The binder covered a patch of Helicobacter diaminopimelate epimerase formed by the end of a helix, the loop following it, and a second loop flanked by strands. This surface mixed hydrophobic side chains with exposed backbone and a few charges. The binder was a 116-residue nanobody, numbered sequentially rather than by an antibody scheme. All structures and outcomes were computed, and binding was never measured.

Target sequence: MQFIKYSSSGNDFLVFHTDVCDNGTRASLARRVCERHNGIGADGMVVLIPAKNVDYAYEWEFYNADGSRAKMCGNASRSVGHYAYTEGIAPRTHCFLSEVGLIGIELDKDDTTLVQSDLGVYTLIQEHIIESNPYGVDSWSLLDTGVPHLVGFVECENALPTKRDTILRDLRVKYNANITLVCVGAERIEYMTYERGVEDITLACGTGAAAAFVLALRNGLCENKAVLIPPSKETLWLSLGVDSHILFKGEVKRIARCDWFLGE

Starting nanobody, the first baseline: EVQLQASGGGLVQAGGSLRLSCAASRSDFSIYSMGWYRQAPGKQRELVASIYPQDDTNYPDSVKGRFAISRDNAENTVYLQMNSLKPEDTAVYYCNTRKGLRAEFWGQGTQVTVSS

This is the structural model for those sequences.
């Protein structure tokens, strides 16, 4: 069977489509193909399946590398949108159904490696949270951009953490949330996220970019579009769309077509 | 149910051209995309061209610049112009119409053989 290997912001996925119903074996398939040494290697496996009605192009089954089902990943949605276009499944502009609802996709007409996903709206949970920290954060905000983020702003001369530490871990546990630190420069916003479940700083957290952007906008620190720079140093474009939907755009890399030889 | 009829295949020498056509019994090209796929013996079927409702087109690198998909909405027909043909282009060519993964219809294939 064939997979297409994608990377969006350093988050890699094995993607294919089928009209065959899962008979309980896809979680095991995900574990085997995602394994880095004895499989192809990826953070997850995404399967495009038929839509139940005409209002969207397809649905997905999203598996983590350990075979567990994942609910949403902004990086995966951009990879899947590109897959659907290049396989002849859907036009540049379409939507699909995930466990968290409809996800809007738009490939750039001039450069189809640039894919925008509509991440929907955010929920502000709490502001003015005080937590002792070494980063210079005076107050934190807790919000949900698809998953919860505790967000703090720092001066850009104070470099963002590049390695995990016990303060990030303790905050993550206390709030059961991702921990996102943000510095707002003149022309770009830099951020990093200590990601729940990974328990480390990730290369480019999409929901973290959304959280950083929304709070920067709310605090009057940027306009309704901005350039964000994650730890990977790639360029991400964030904007606020119709009905306050967060639009997230970045490069998608179609890495390889992989023939998986059955040796089961 | 949509019925698709592909035609225009045949034998051609390397460097030559062929034009395939695919007539649909009915179609709404304002909402359905059209595609051409090919399958060589012992290989999986692969996309060679797609055209979407707003006439956006997509090609894999193996045929980009040599193949061109087009459609005539009044005739319910899609075309594949194949230029600079290579022996590696030898396959059965199929057309389809679809909207996402929900509704998909395939035509019978037409053989294209490119001799060296």
């Amino acid at each position: 069977m064939q997979f297409i290997k994608y990377s969006s912001s350093g988050n890699d996925f094995l993607v294919f489509h089928t009209d065959v119903c899962d008979n309980g074996t896809r979680a095991s398939l995900a574990r085997r193909v995602c394994e880095r040494h004895n499989g192809i290697g990826a953070d997850g496996m995404v399967v495009l399946i038929p839509a139940k009605n005409v209002d969207y192009a397809y649905e997905w089954e999203f598996y983590n590398a350990d075979g567990s089902r994942a609910k949403m990943c902004g990086n995966a949605s951009r990879s899947v949108g590109h897959y659907a276009y290049t396989e002849g499944i859907a036009p540049r502009t379409h939507c699909f159904l995930s466990e968290v609802g409809l996800i809007g996709i738009e490939l750039d007409k001039d450069d189809t490696t640039l894919v925008q996903s509509d991440l929907g709206v955010y929920t502000l949970i709490q502001e003015h949270i005080i937590e002792s920290n070494p980063y210079g954060v005076d107050s934190w905000s807790l919000l949900d951009t698809g998953v919860p983020h505790l967000v703090g702003f720092v001066e850009c001369e104070n470099a963002l953490p590049t390695k995990r530490d016990t303060i990030l871990r303790d905050l993550r546990v206390k709030y059961n949330a991702n921990i996102t630190l943000v510095c707002v420069g003149a022309e770009r916003i830099e951020y990093m996220t200590y990601e729940r479940g990974v328990e480390d700083i990730t290369l480019a957290c999409g929901t973290g970019a959304a959280a950083a952007f929304v709070l920067a906008l709310r605090n009057g620190l940027c306009e309704n579009k901005a350039v964000l720079i994650p730890p990977s140093k790639e360029t991400l474009w964030l904007s606020l769309g119709v009905d306050s939907h967060i639009l997230f755009k970045g490069e998608v890399k179609r890495i390889a077509r992989c023939d998986w030889f059955l040796g089961e | 149910e949509v019925q698709l009829q592909a035609s225009g295949g045949g034998l051609v020498q390397a460097g030559g051209s062929l034009r395939l056509s695919c007539a649909a019994s009915r179609s709404d090209f304002s909402i359905y995309s059209m595609g051409w796929y090919r399958q060589a013996p012992g290989k999986q079927r692969e996309l060679v061209a797609s055209i979407y409702p707003q006439d956006d087109t997509n090609y894999p690198d193996s045929v980009k610049g040599r193949f061109a998909i087009s459609r005539d909405n009044a005739e319910n027909t899609v075309y594949l112009q194949m230029n600079s043909l290579k022996p590696e282009d030898t396959a059965v060519y199929y057309c389809n119409t679809r909207k996402g993964l929900r509704a998909e219809f395939w035509g019978q294939g037409t053989q294209v053989t490119v001799s060296s």

## Candidate 1: D56Y

In the binder's CDR2 loop, Asp56 hydrogen-bonded to target Tyr85 and formed a salt bridge with target Arg92. With D56Y, the predicted binding outlook was strongly negative. No reliable complex emerged, perhaps because a bulky, neutral ring suited the arginine less than a carboxylate did.

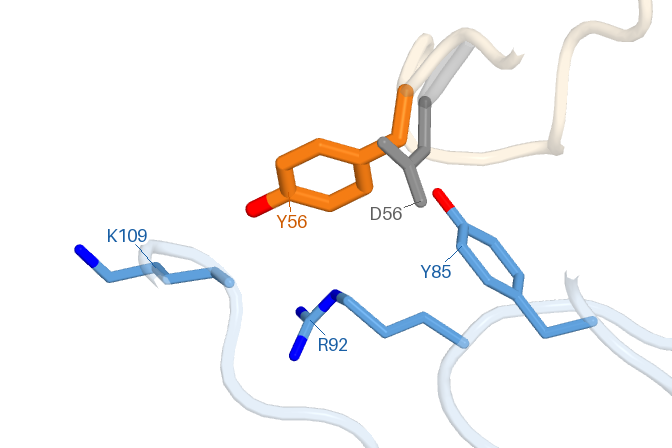
D56Y near target Tyr85, Arg92 and Lys109, with the old side chain gray, the new one orange and target residues blue. The close-ups each come from a single predicted structure, whose polar contacts are dashed; the text goes by what most predictions agree on, which may be fewer bonds.

## Candidate 2: N58K, R102G, A103P

Binder Asn58 (CDR2) touched target Tyr85 and hydrogen-bonded to the Thr86 backbone. In CDR3, Arg102 lay against target Asn53 and Val54, while Ala103 had no stable partner. The predicted effect of N58K, R102G and A103P on affinity was severely detrimental. The placement became uncertain, and no single swap could be blamed.

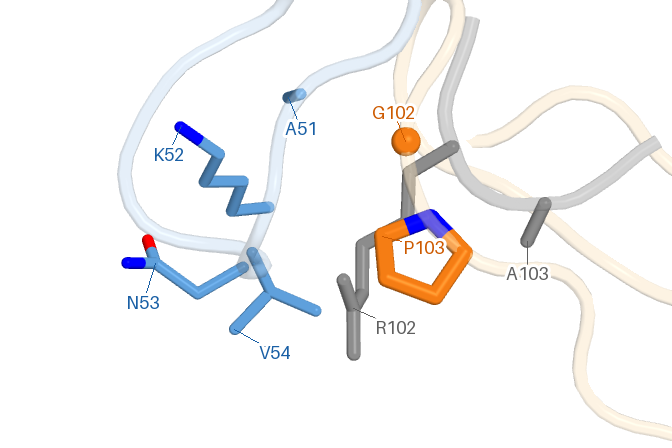
R102G and A103P beside target Ala51, Lys52, Asn53 and Val54.

## Candidate 3: D56L

D56L replaced the binder aspartate that engaged target Tyr85 and Arg92. It was predicted to hurt binding badly, and left no dependable pose. Leucine approximates aspartate's shape without its charge or hydrogen bonding, suggesting that polarity mattered here.

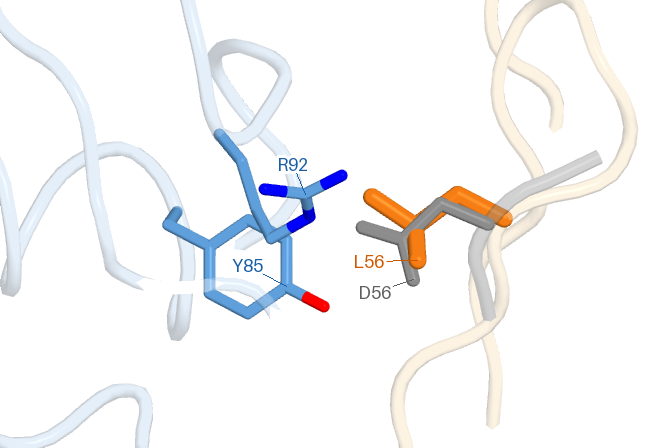
D56L overlaid on the baseline pose, with target Tyr85 and Arg92.

## Candidate 4: Y52V

Binder Tyr52 (CDR2) rested on target Tyr85, Gly88, Ala90 and Pro91 and hydrogen-bonded to the Tyr85 backbone. The computed outlook for Y52V was very poor. The binder could not be placed confidently, plausibly because short, branched valine could not cover this stretch as a ring did.

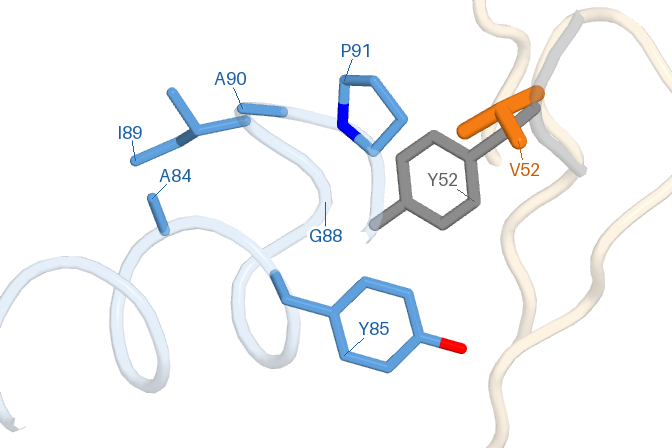
Y52V overlaid on the baseline pose, with target Tyr85, Gly88, Ala90 and Pro91.

## Candidate 5: D56E

D56E lengthened the binder's acidic side chain facing target Tyr85 and Arg92. Its expected effect on affinity was beneficial, and it became the baseline. Glu56 kept the salt bridge and gave up Tyr85, but reached Pro91 and the Arg92 backbone. Binder Tyr52 moved its hydrogen bonding to the Gly88 backbone, Asn58 bonded to Tyr85, and Lys99 met Val54. The extra reach may have let this version of the loop settle better.

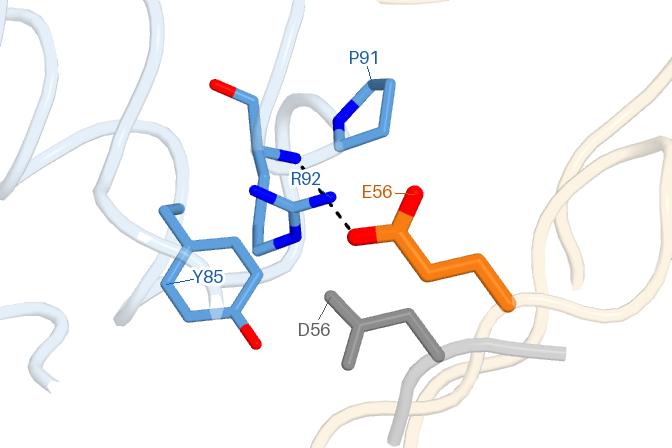
D56E among target Tyr85, Pro91 and Arg92.

## Candidate 6: E56D, N58A, R102G

Binder Glu56 engaged target Pro91 and Arg92, Asn58 hydrogen-bonded to Tyr85, and Arg102 touched Asn53 and the Lys52 backbone. Together, E56D, N58A and R102G were predicted to weaken binding greatly. No convincing arrangement remained, possibly because side chains were trimmed in both CDR2 and CDR3.

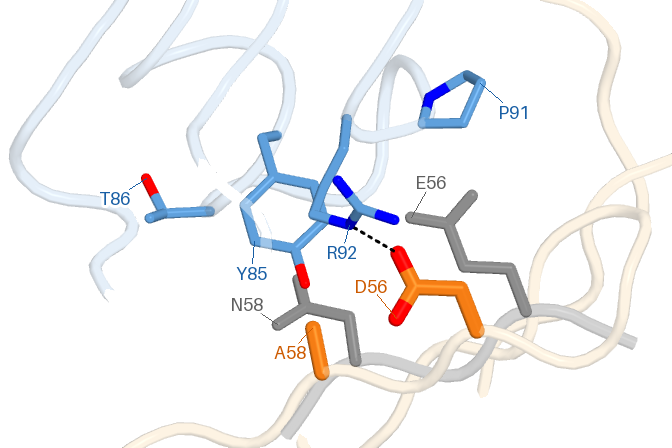
E56D and N58A near target Tyr85, Thr86, Pro91 and Arg92.

## Candidate 7: Y52H, T57I, K99R

Binder Tyr52 covered target Ala90 and Pro91 and hydrogen-bonded to the Gly88 and Ala90 backbone. Thr57 grazed Tyr85, and Lys99 (CDR3) touched Val54. For Y52H, T57I and K99R, the modelled outlook was positive, and all three were carried forward. His52 retained the packing without those hydrogen bonds, Ile57 had no lasting contact, and Arg99 stayed on Val54. These contacts did not explain the gain.

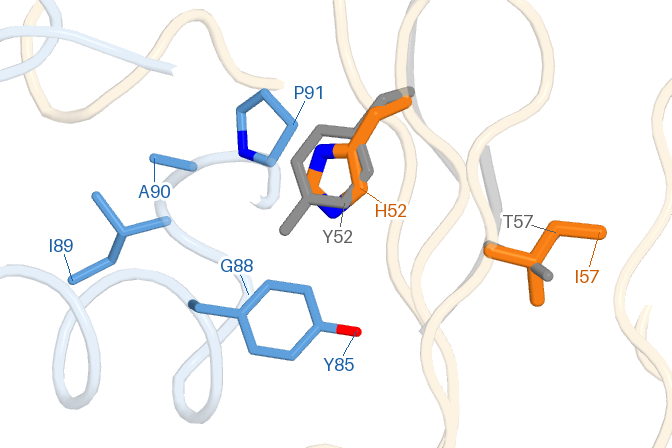
Y52H and T57I near target Tyr85, Gly88, Ala90 and Pro91.

## Candidate 8: E56D

E56D, now alone, shortened the binder side chain paired with target Pro91 and Arg92. No appreciable effect on affinity was expected, and Glu56 stayed. Asp56 lost the salt bridge but kept the packing and backbone hydrogen bond, while binder His52 reached Gly88 and the Ile57 backbone bonded to Tyr85. Either acid apparently served in this setting.

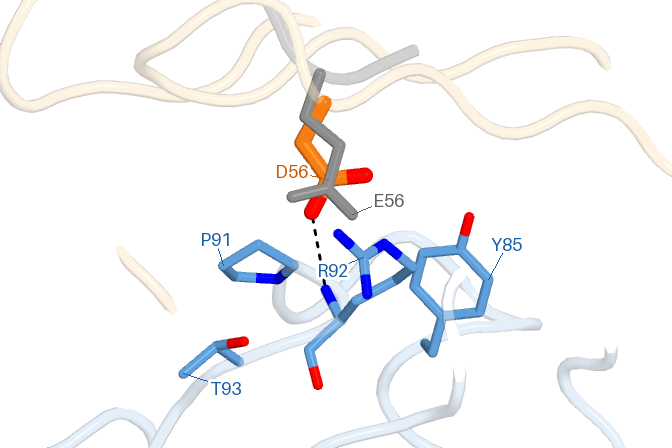
E56D beside target Tyr85, Pro91, Arg92 and Thr93.

## Candidate 9: E56L, N58S, L101Q

Binder Glu56 faced target Pro91 and Arg92, and Asn58 faced Tyr85. Leu101 (CDR3) nestled among target His17, Leu48, Ile49, Pro50, Tyr58 and Ile89, its backbone bonded to that of Ala57. E56L, N58S and L101Q were predicted to damage binding severely, and yielded no trustworthy complex. Polar glutamine probably suited that largely hydrophobic pocket poorly, but leucine at 56 had already been very costly alone.

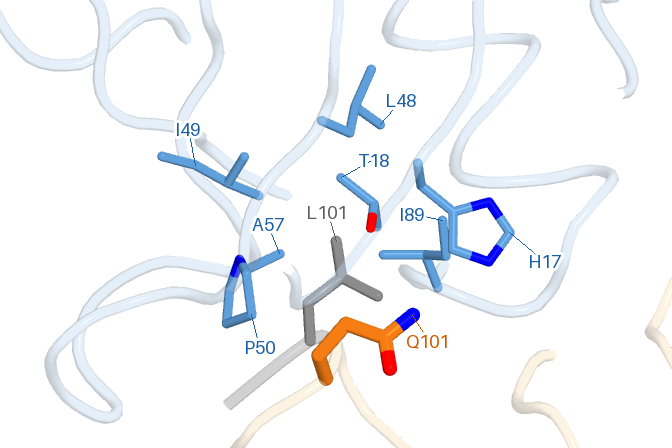
L101Q among target His17, Leu48, Ile49, Pro50, Ala57 and Ile89.

## Candidate 10: H52E, E56D, R102T

Binder His52 lay on target Ala90 and Pro91, Glu56 on Pro91 and Arg92, and Arg102 against Lys52 and Asn53. The predicted outlook for H52E, E56D and R102T was sharply negative, with no well-defined pose. Since E56D alone had been tolerated, suspicion fell on the charge placed against a nonpolar surface at 52, the shortening at 102, or both.

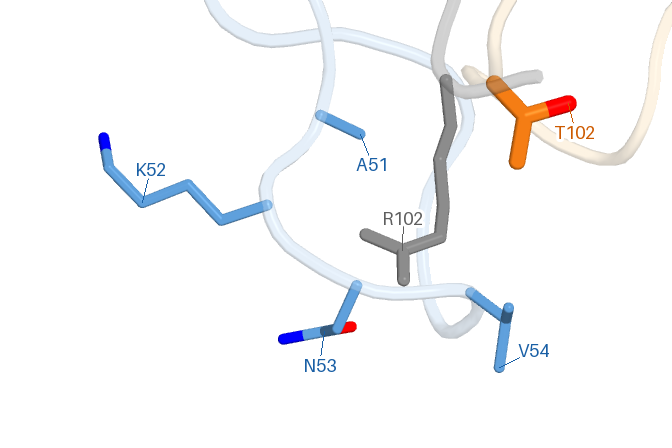
R102T overlaid on the baseline pose, with target Ala51, Lys52, Asn53 and Val54.

## Candidate 11: I31L

Binder Ile31 (CDR1) had no consistent contact with the target. The computed effect of I31L on affinity was negligible, and it was not kept. Leu31 likewise found no partner, which probably explained the indifference, although binder Leu101 lost touch with target Pro50.

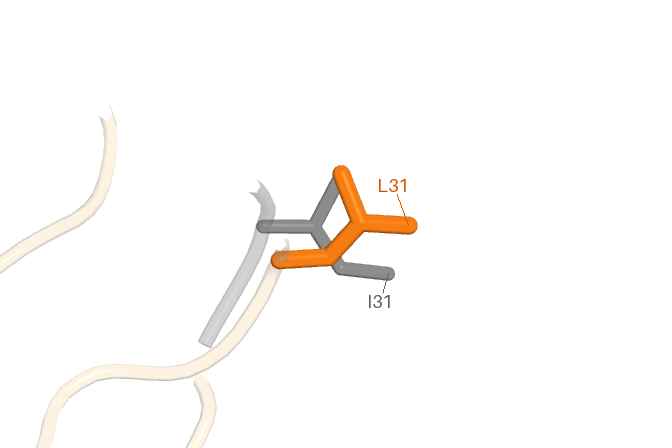
I31L, with no target residue close enough to be drawn.

## Candidate 12: S50A, L101W, R102S

Binder Ser50 (CDR2) brushed target Gly88, Leu101 occupied the hydrophobic pocket, and Arg102 met Lys52 and Asn53. S50A, L101W and R102S were predicted to hurt binding and were discarded. Ala50 still brushed Gly88, Trp101 kept the pocket contacts and added Thr18, and binder Arg98 bonded to the Gly88 backbone. Ser102 touched Ala51 and Asn53 but lost the Lys52 hydrogen bond. That loss, or crowding by tryptophan, may have outweighed the additions.

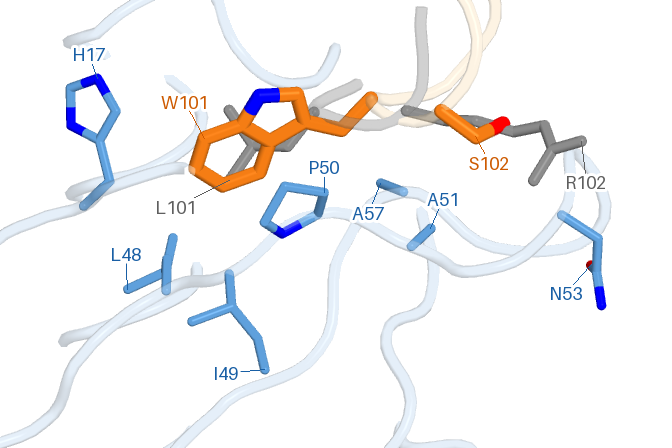
L101W and R102S with target His17, Leu48, Ile49, Pro50, Ala51 and Asn53.

## Candidate 13: R98L

Binder Arg98 (CDR3) leaned on target Ile89. The modelled outlook for R98L was strongly negative, and the docking became unreliable. The lone hydrophobic contact did not explain this, though arginine's length or charge may have helped position CDR3.

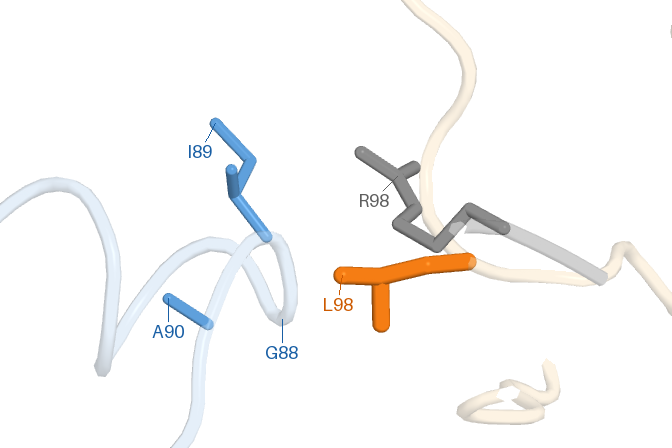
R98L overlaid on the baseline pose, with target Gly88, Ile89 and Ala90.

## Candidate 14: H52F, G100V, R102Y

Binder His52 touched target Ala90 and Pro91, Gly100 (CDR3) skimmed Ala57 and Ile89, and Arg102 met Lys52 and Asn53. The expected effect of H52F, G100V and R102Y on affinity was highly detrimental. Phe52 spread across Gly88 to Pro91 and binder Arg98 bonded to the Gly88 backbone, while Val100 moved to Ala51 and Tyr102 to Pro50. Replacing flexible glycine may have distorted CDR3, although that swap was never isolated.

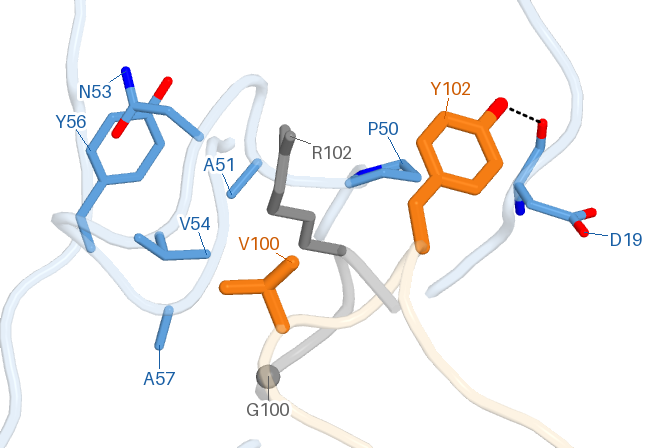
G100V and R102Y near target Pro50, Ala51, Asn53, Val54 and Ala57.

## Candidate 15: R102F

Binder Arg102 hydrogen-bonded to the backbone of target Lys52 and rested on Asn53. R102F was predicted to help binding and entered the baseline. Phe102 gave up the hydrogen bond but lay along Ala51, Lys52, Asn53 and Val54, while binder Leu101 released Pro50. Broader coverage of this loop by a flat ring probably more than compensated.

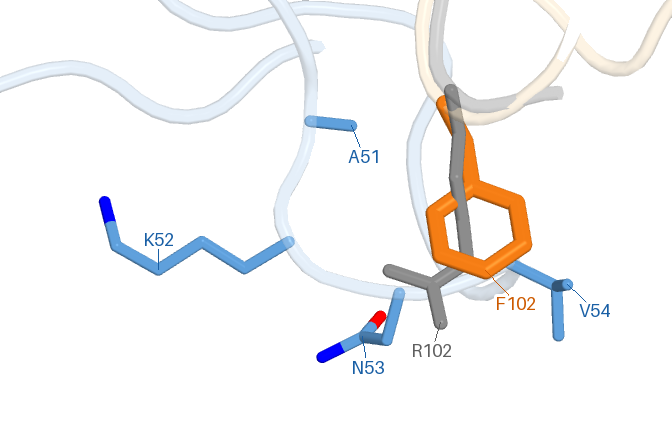
R102F beside target Ala51, Lys52, Asn53 and Val54.

## Candidate 16: R99K

Binder Arg99 touched target Val54 and hydrogen-bonded to its backbone. The predicted outlook for R99K was neutral, so arginine remained. Lys99 reproduced both interactions, suggesting that either long, basic side chain sufficed.

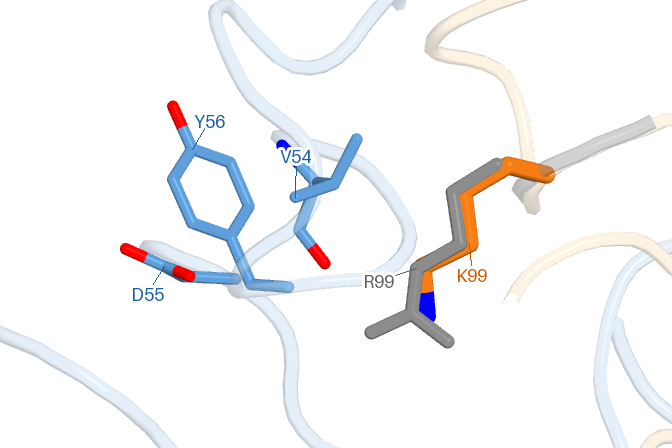
R99K near target Val54, Asp55 and Tyr56.

## Candidate 17: H52I

Binder His52 sat against target Ala90 and Pro91. The computed effect of H52I on affinity was severely detrimental, and histidine was retained. As with valine, no credible pose was found, suggesting that this surface needed a flat ring more than hydrophobicity alone.

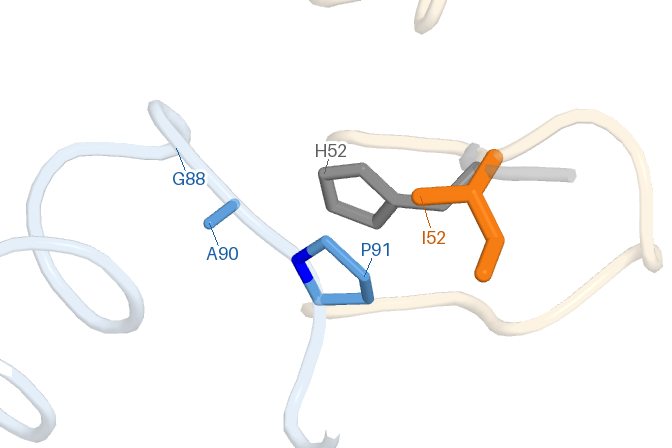
H52I overlaid on the baseline pose, with target Gly88, Ala90 and Pro91.

## What the predictions favored

The best design was candidate 15, carrying Y52H, D56E, T57I, K99R and R102F. It had a confidently modelled interface and was predicted to bind far better than the starting nanobody.

Final sequence: EVQLQASGGGLVQAGGSLRLSCAASRSDFSIYSMGWYRQAPGKQRELVASIHPQDEINYPDSVKGRFAISRDNAENTVYLQMNSLKPEDTAVYYCNTRRGLFAEFWGQGTQVTVSS

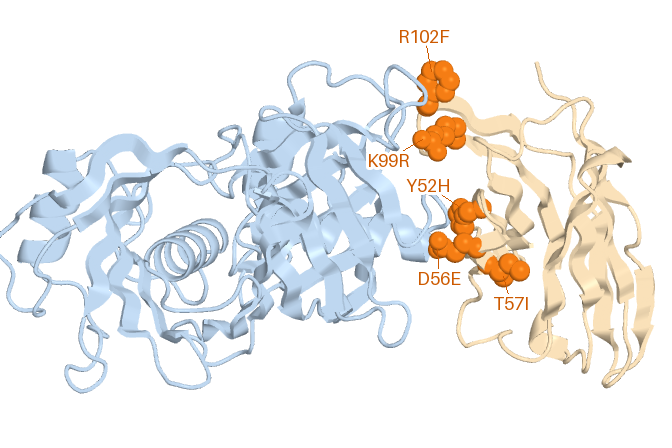
The final complex, with the target pale blue, the binder pale orange and side chains differing from the start as orange spheres.

In CDR2, the predictions favored histidine or tyrosine at binder position 52 over target Ala90 and Pro91, and an acid at 56 beside Arg92. Glutamate outperformed aspartate early, but the two were later comparable. Asn58 hydrogen-bonded to target Tyr85 and was only ever replaced alongside other residues, always at a large predicted cost.

In CDR3, they favored Arg98 against target Ile89, arginine or lysine at 99 against Val54, and phenylalanine at 102 along Ala51 to Val54. Gly100 and the pocket-filling Leu101 also appeared worth preserving, though neither was changed alone. Untested framework contacts completed the interface, with binder Tyr37 and Leu47 at target Glu87 and Gly88, and Gln44 at Gln2.

The clearest choices to avoid were valine or isoleucine at 52, leucine or tyrosine at 56, and leucine at 98. Small residues at 102 were also suspect, although they were tried only in combination.